Side-chain changes in a minibinder against a PepSY domain

A lone tryptophan lies on the β-sheet of the target, a PepSY domain-containing protein from Bacillaceae. Around it are acidic side chains, a glycine-rich loop and a glycine-rich strand whose backbone is available for hydrogen bonding.

Target sequence: MNSCNHIEKDTISKRAKETAVEFMKEKENINFVPKDVEYTNAVGGGTVWVEGYDKEEPSQKYSVTVNYEDDKYTVGGVGSGDEVKTDQE

Starting minibinder, 90 residues: MLRELLEEIIDLAREFEPAFAPYGVRFNFEEYEEAKEEADSPDARRRFARLALNVLYVLYHVYRRHPEVRPIFERAEEQIQALVEKLEAQ

Here is the predicted structure of the unmutated complex.
């Protein structure tokens, strides 16, 4: 049944955040708090970036790359979630 | 054959991770090695493509936020593209 498309973003967001939280706890020993999910234009399968921070050190921001395909969510990597600096004086 | 291409993309990620370490990049190599274990499966070509795309997306997110890494990112992109072309030649 392909008629469930309208629920996909809520499911993707929830599952990606859960996947990122588990990965960060298991592999990085970080209590990661997800704040936002950015969707990419990946074709044939989805990739999102889950933005968030370390609960124990909230100034430590991370971006977790999560791939999803056929209801499987996997982490591809982590990077700094630091904001791009605007033109500073 | 496809196992070797999977090994090459993983090795490429290992070579580039230190260049992006100041930006907090760490690849999930355990997941990448799992893809290699399925290199003889009918899905192996798709798994390679997804791994290549994943490596690029992890690095691209850094490039978007830190454009000073452009030369390093472009080198990684070029090398990954070369591996994709090897896959397509098979």
């Amino acid at each position: 049944m392909n008629s469930c498309n309208h629920i996909e973003k809520d499911t993707i967001s929830k599952r990606a955040k859960e996947t990122a939280v588990e990965f960060m706890k298991e592999k990085e020993n970080i209590n990661f708090v997800p704040k936002d999910v950015e969707y990419t234009n990946a074709v044939g399968g989805g990739t999102v970036w889950v933005e968030g921070y370390d609960k124990e050190e909230p100034s430590q921001k991370y971006s977790v790359t999560v791939n999803y395909e056929d209801d499987k969510y996997t982490v591809g990597g982590v990077g700094s979630g630091d904001e791009v600096k605007t033109d500073q004086e | 054959m496809l196992r070797e291409l999977l090994e090459e993309i993983i090795d490429l990620a290992r070579e580039f991770e230190p260049a992006f370490a100041p930006y907090g990049v760490r690849f999930n190599f355990e997941e990448y090695e799992e893809a290699k274990e399925e290199a003889d499966s009918p899905d192996a070509r798709r798994r390679f493509a997804r791994l290549a795309l994943n490596v690029l997306y992890v690095l691209y997110h850094v490039y978007r936020r830190h454009p000073e890494v452009r030369p390093i990112f472009e080198r990684a992109e070029e090398q990954i593209q070369a591996l994709v072309e090897k896959l397509e030649a098979q």

The binder lays its third helix across this tryptophan, W49, while a loop leading into its second helix pairs with the target strand from G76 to S80. All structures and shifts in binding described here are computed from modelled interfaces, and none is measured. Each design alters the parent sequence, meaning the best found up to that point.

The first design makes the changes L53S/Y57A/Y60L in helix 3, and predicted binding is stronger. S53 hydrogen bonds to the backbone of target V43, where leucine had no stable contact. A57 gives up the tyrosine's packing on target T40 and W49 but still touches T47, and L60 takes over the contact that Y60 made with W49. Smaller side chains may let the helix settle better, although no single change can be credited. All three are carried forward.

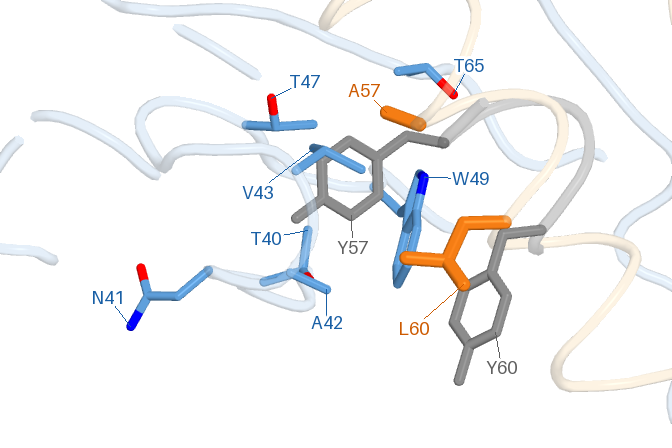
Y57A/Y60L near target T40, V43, T47 and W49, with old side chains in gray, new ones in orange and target residues in blue. Here and below, any dashes link polar atoms that lie close in one sampled model; a bond that most other predictions lack is treated as absent in the text.

With E30D/Y32E in helix 2, predicted binding is much weaker. The shorter D30 loses the salt bridge to target K27, and E32 keeps neither the tyrosine's packing on target G76 nor its hydrogen bond to that backbone. Glycine leaves a flat surface that probably suits a ring better than a carboxylate.

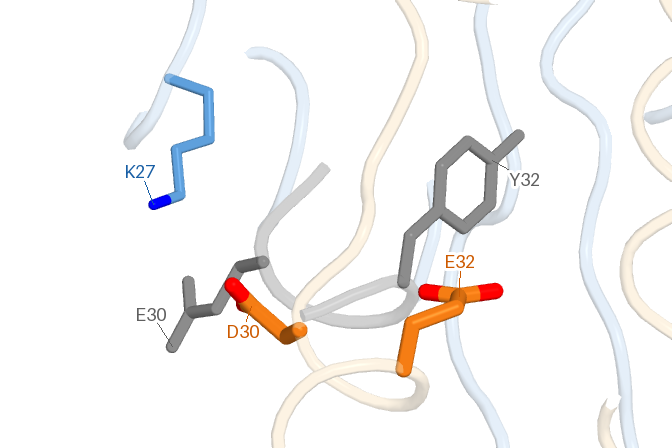
E30D/Y32E beside target K27, with the old binder superimposed on the new pose.

Y23W/R47K/A57M weakens predicted binding. In the binder's loop, W23 preserves the backbone pairing with target S80, and in helix 3, K47 no longer holds a positive charge near target K72. M57 reaches target T40, T47 and W49, but binder R50 loses its contacts with target N67. Renewed bulk at 57 may shift the helix.

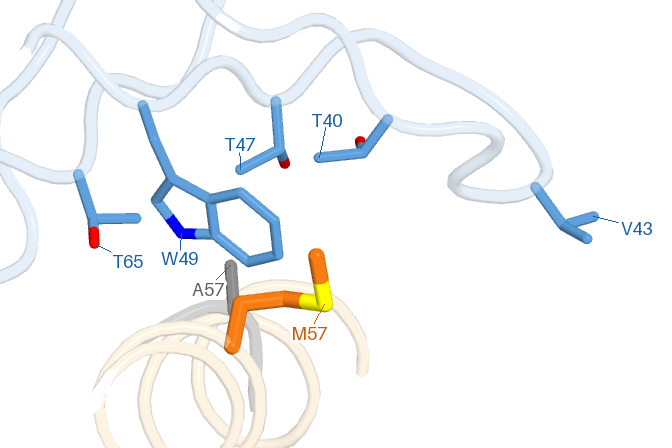
A57M among target T40, T47 and W49.

The helix 3 pair V58T/H61K gives stronger predicted binding. Threonine is close to valine in shape, but its hydroxyl adds a hydrogen bond to target T65. Where histidine hydrogen bonded to target E51 and S63, lysine forms salt bridges with E38, E51 and D82 while still lying against W49 and S63. A long, positive side chain appears well matched to this acidic cluster. Both changes join the parent sequence.

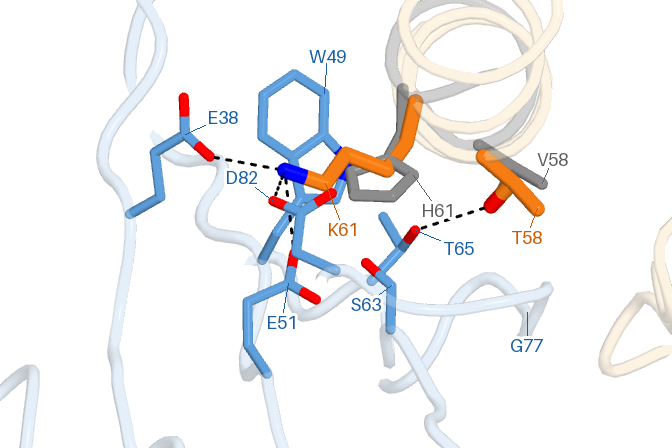
V58T/H61K with target E38, W49, E51, T65 and D82.

Predicted binding becomes far weaker with F27H/E31P. Binder loop position 27 only grazes target G76 and G77 in either form, and P31 still touches target T74, yet binder Y32 loses its hold on G76. Proline may distort helix 2, or the phenylalanine may be needed to support the loop.

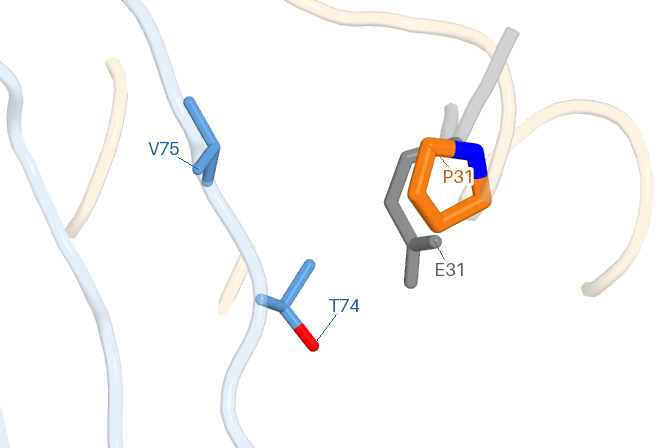
E31P next to target T74 and V75.

For E30N/R46F, the model predicts weaker binding. Neutral N30 cannot keep the salt bridge to target K27, and F46 in helix 3 trades a salt bridge with target D70 for packing on E69. The loss of charge pairing is a plausible cause.

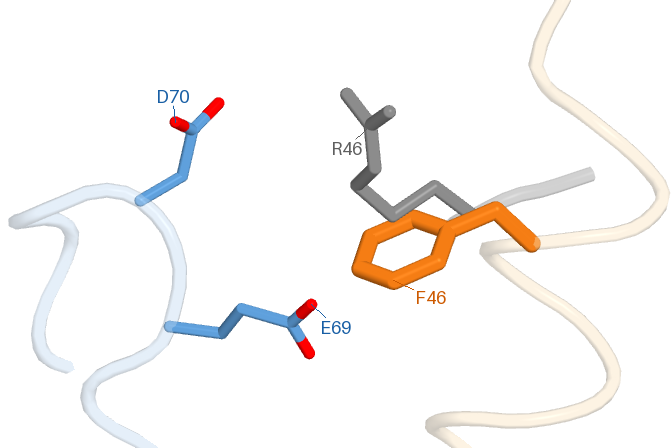
R46F beside target E69 and D70.

F27N/L60M leaves predicted binding much weaker. In the parent sequence, L60 rests on target W49 and F27 hardly meets the target. The new complex cannot be modelled with confidence, so its contacts offer no explanation.

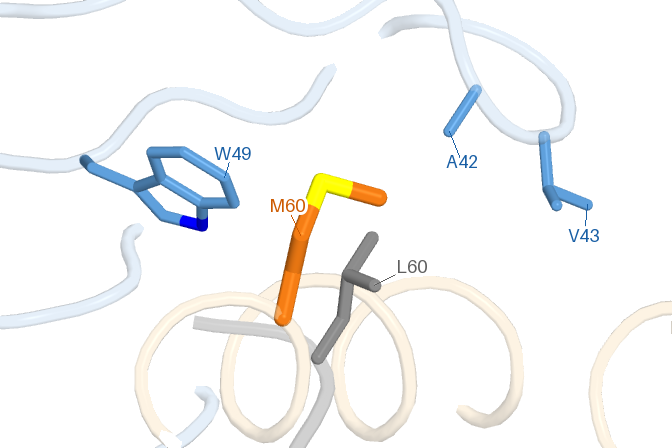
L60M near target A42, V43 and W49.

Combining Y23G/Y32F/N54S makes predicted binding far weaker. G23 retains the backbone bonds to target S80. F32, however, lacks the hydroxyl that bonded to target G76, and both it and the shortened S54 in helix 3 now only brush that glycine. Looser coverage of G76 probably contributes.

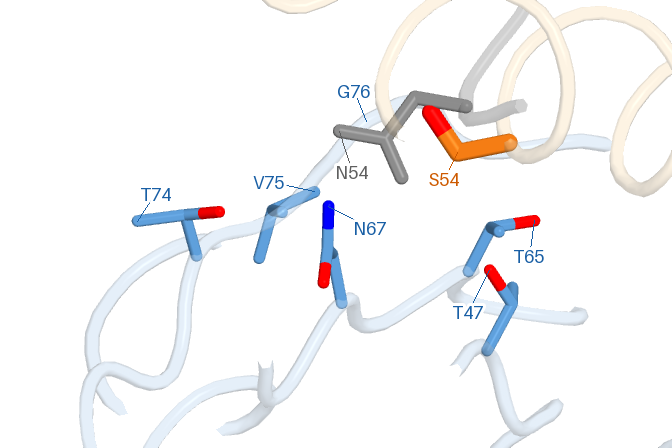
N54S with target T65, N67 and G76.

With E30I/V62K, much weaker binding is predicted. In helix 3, K62 gains a salt bridge to target D82, where valine only skimmed G79 and S80, but I30 forfeits the bridge to target K27. The added lysine may also crowd the positive charges of binder K61 and R65.

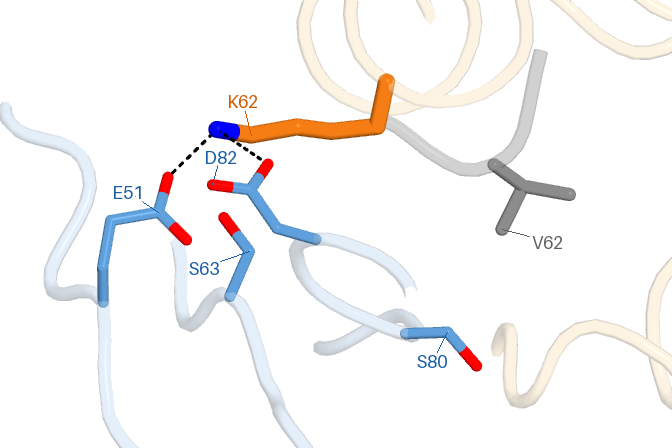
V62K near target E51, S80 and D82, with the old binder overlaid on the new pose.

The single loop change R26Y greatly weakens predicted binding. Tyrosine keeps the backbone pairing with target V78 and adds packing on F23, but it cannot form the arginine's salt bridge with target E28. Charge seems to matter more here than extra nonpolar contact.

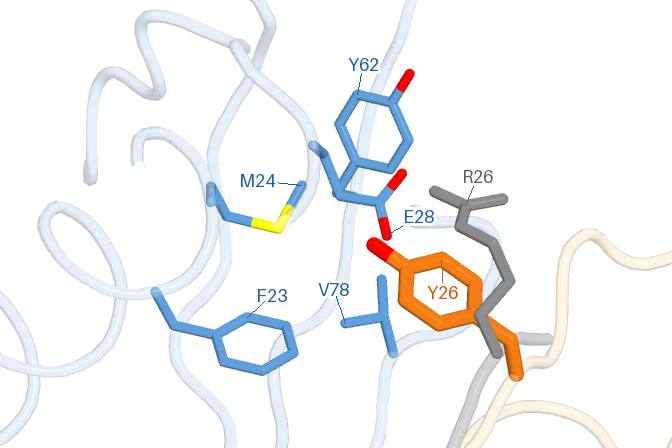
R26Y among target F23, E28 and V78.

With N28D/A57F, predicted binding is weaker. In the loop, D28 gains a salt bridge to target K27 but lacks the amide that donated a hydrogen bond to the backbone of target V75. F57 spreads over target T40, A42, T47 and W49, while binder S53 loses its bond to target V43. As with methionine, a larger residue at 57 may disturb its neighbours, though neither is tested alone.

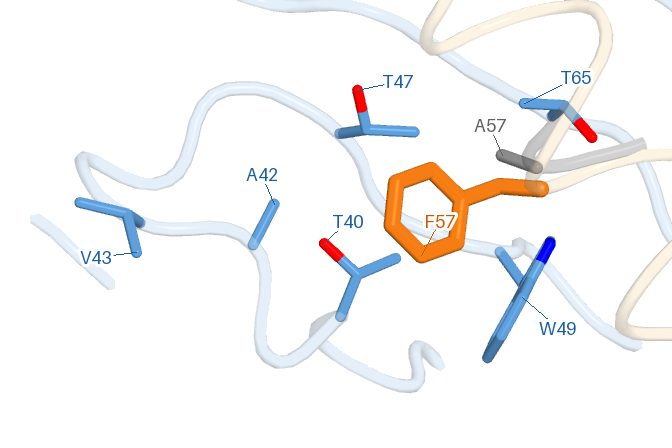
A57F against target T40, A42, T47 and W49.

L56H, alone in helix 3, strengthens predicted binding. Leucine scarcely reached target V43, whereas histidine packs against A42 and V43 and hydrogen bonds to the V43 backbone. Binder S53 also gains contacts with target G44, G45 and T47. A polar ring probably suits this loop because it can meet both its small nonpolar side chains and its exposed backbone. H56 enters the parent sequence.

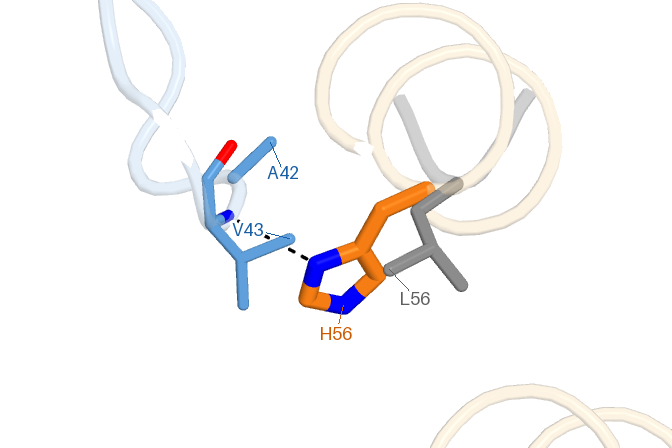
L56H beside target A42 and V43.

E31F in helix 2 yields weaker predicted binding. The ring touches target T74 just as glutamate did, so the local contacts do not explain the result. Farther away, binder K61 loses its salt bridge to target D82, which may contribute.

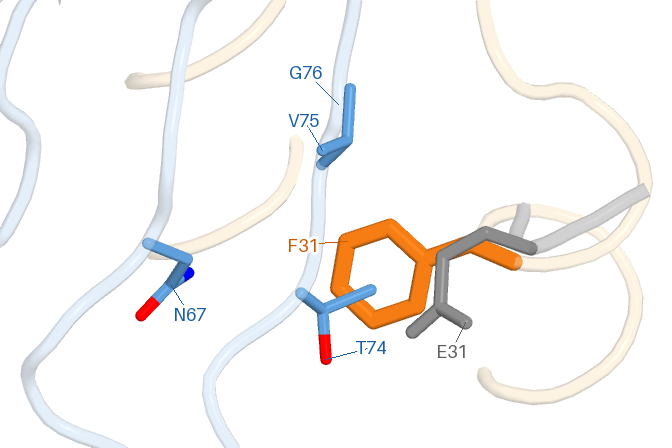
E31F near target N67, T74 and G76.

For E31F/R65L, predicted binding is also weaker than the parent's. F31 again rests on target T74. In helix 3, L65 still touches target G81 but lacks the arginine's hydrogen bond to that backbone and its salt bridge with D82. Since E31F is unfavourable by itself, the cost of R65L remains uncertain.

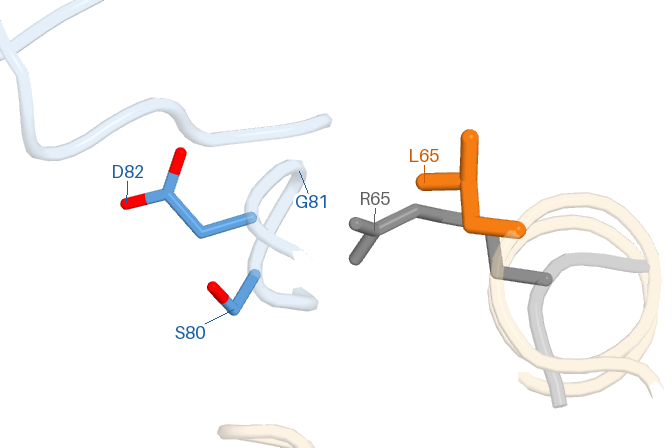
R65L with target S80, G81 and D82.

Y23F/R26V/K61L produces far weaker predicted binding. Binder F23 releases target S80, although binder G24 takes up the backbone bonds. V26 loses the salt bridge to target E28, and L61 keeps its packing on target W49 and S63 but gives up the bridges to E38, E51 and D82. Nonpolar contact appears a poor substitute for these charge pairs.

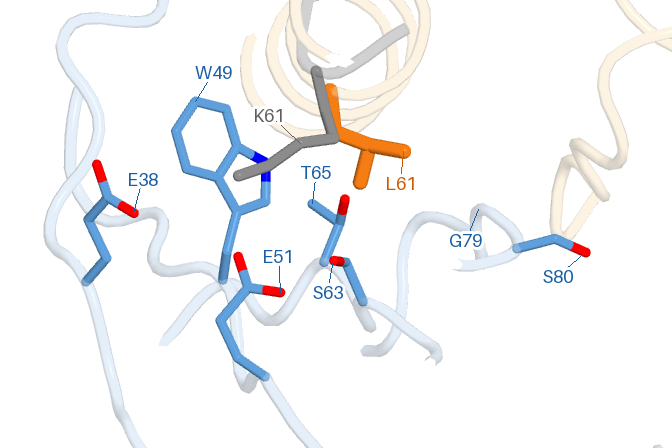
K61L among target E38, W49, E51 and S63.

For F27I/E31W/N54T, predicted binding is much weaker. I27 remains at the margin of the interface, W31 extends from target T74 onto G76, and T54 adds packing on target T65 and N67. Binder Y32 meanwhile loses its contacts with G76. The tryptophan may displace it, or removing F27 may unsettle the loop.

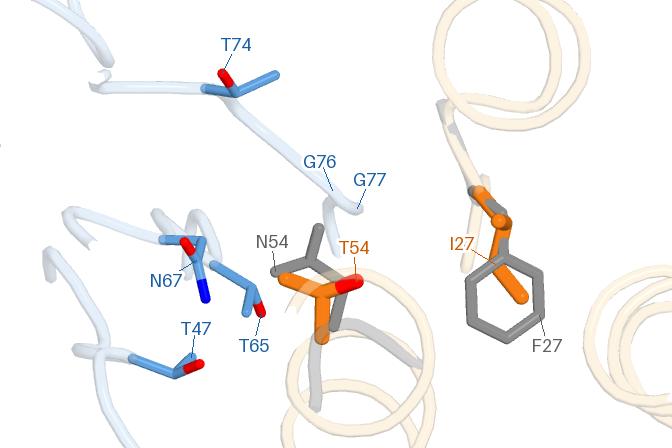
F27I/N54T near target T65, N67, G76 and G77.

The helix 3 changes S53Y/T58Q/R64Y sharply weaken predicted binding. Y53 and Q58 touch more of the target, but the serine's hydrogen bonds to target V43, G45 and T47 disappear. Y64 keeps neither the arginine's salt bridge with target E38 nor its packing on W49. Lost polar contacts and added bulk beneath the helix could both be responsible.

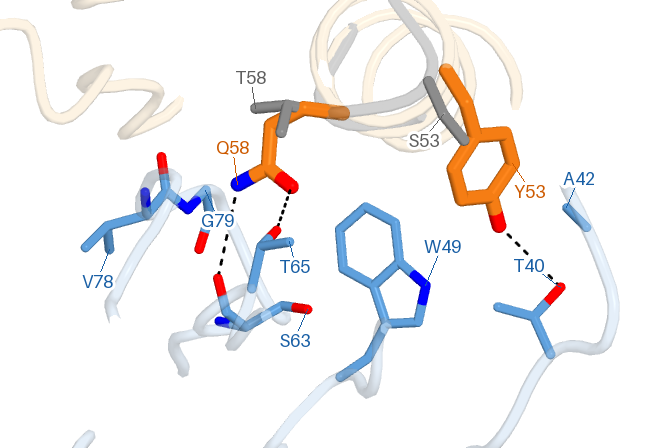
S53Y/T58Q with target T40, A42, W49, S63 and T65, the old binder superimposed on the new pose.

E31F/Q81L/E88R leaves predicted binding essentially unchanged. F31 stays on target T74, while in helix 4, L81 packs against target V43, which glutamine only grazed, and position 88 still makes no lasting contact. The helix 4 changes may together offset the cost of E31F, but the parent sequence is retained.

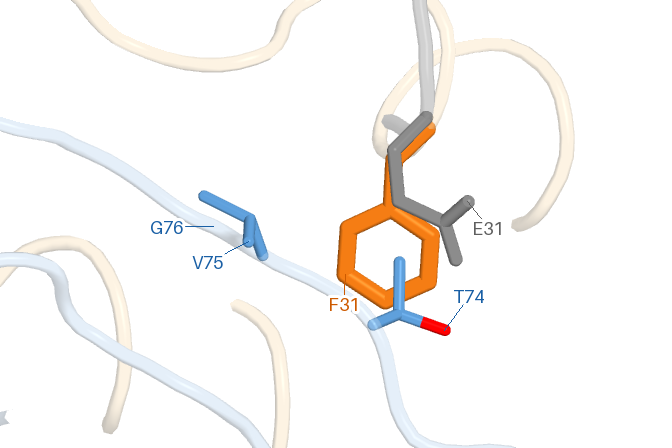
E31F beside target T74, V75 and G76.

The best design overall therefore carries L53S/L56H/Y57A/V58T/Y60L/H61K, all in helix 3. Its predicted binding is much stronger than that of the starting design, and its interface is modelled with confidence.

Final sequence: MLRELLEEIIDLAREFEPAFAPYGVRFNFEEYEEAKEEADSPDARRRFARLASNVHATLLKVYRRHPEVRPIFERAEEQIQALVEKLEAQ

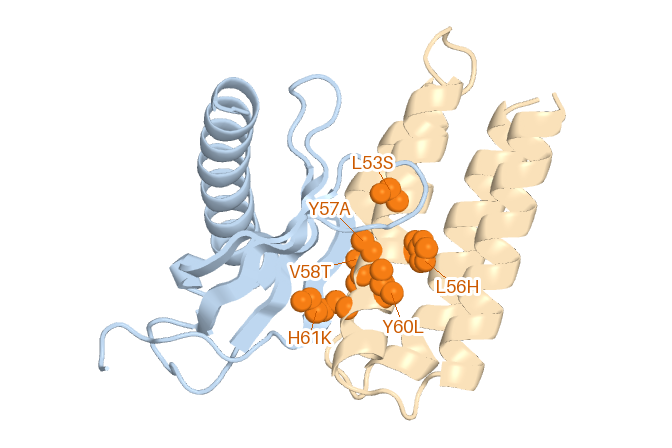
The whole final complex, with the target in pale blue, the binder in pale orange and side chains that differ from the start as orange spheres.

Against this target, the predictions favour a binder that pairs its backbone with the glycine-rich strand through positions 23, 26 and 28. Around that pairing they favour arginine at 26 for target E28, asparagine at 28 for the V75 backbone, glutamate at 30 for K27 and tyrosine at 32 over G76. Binder F27 makes little contact, yet every design replacing it fares much worse, always alongside other changes.

Along helix 3, the preferred residues are small where the helix meets the target most closely: serine at 53, alanine at 57 and threonine at 58. Histidine at 56 engages the target's V43 loop, leucine at 60 covers W49, and positive side chains at 46, 61, 64 and 65 meet target D70, E38, E51 and D82. Only the preferences at 26, 31 and 56 rest on single changes, and the rest are inferred from combinations. The predictions argue against bulk at 53, 57 and 58, against replacing glutamate at 31 with proline or an aromatic ring, and against exchanging a salt bridge or a hydrogen bond to the target's backbone for more nonpolar packing.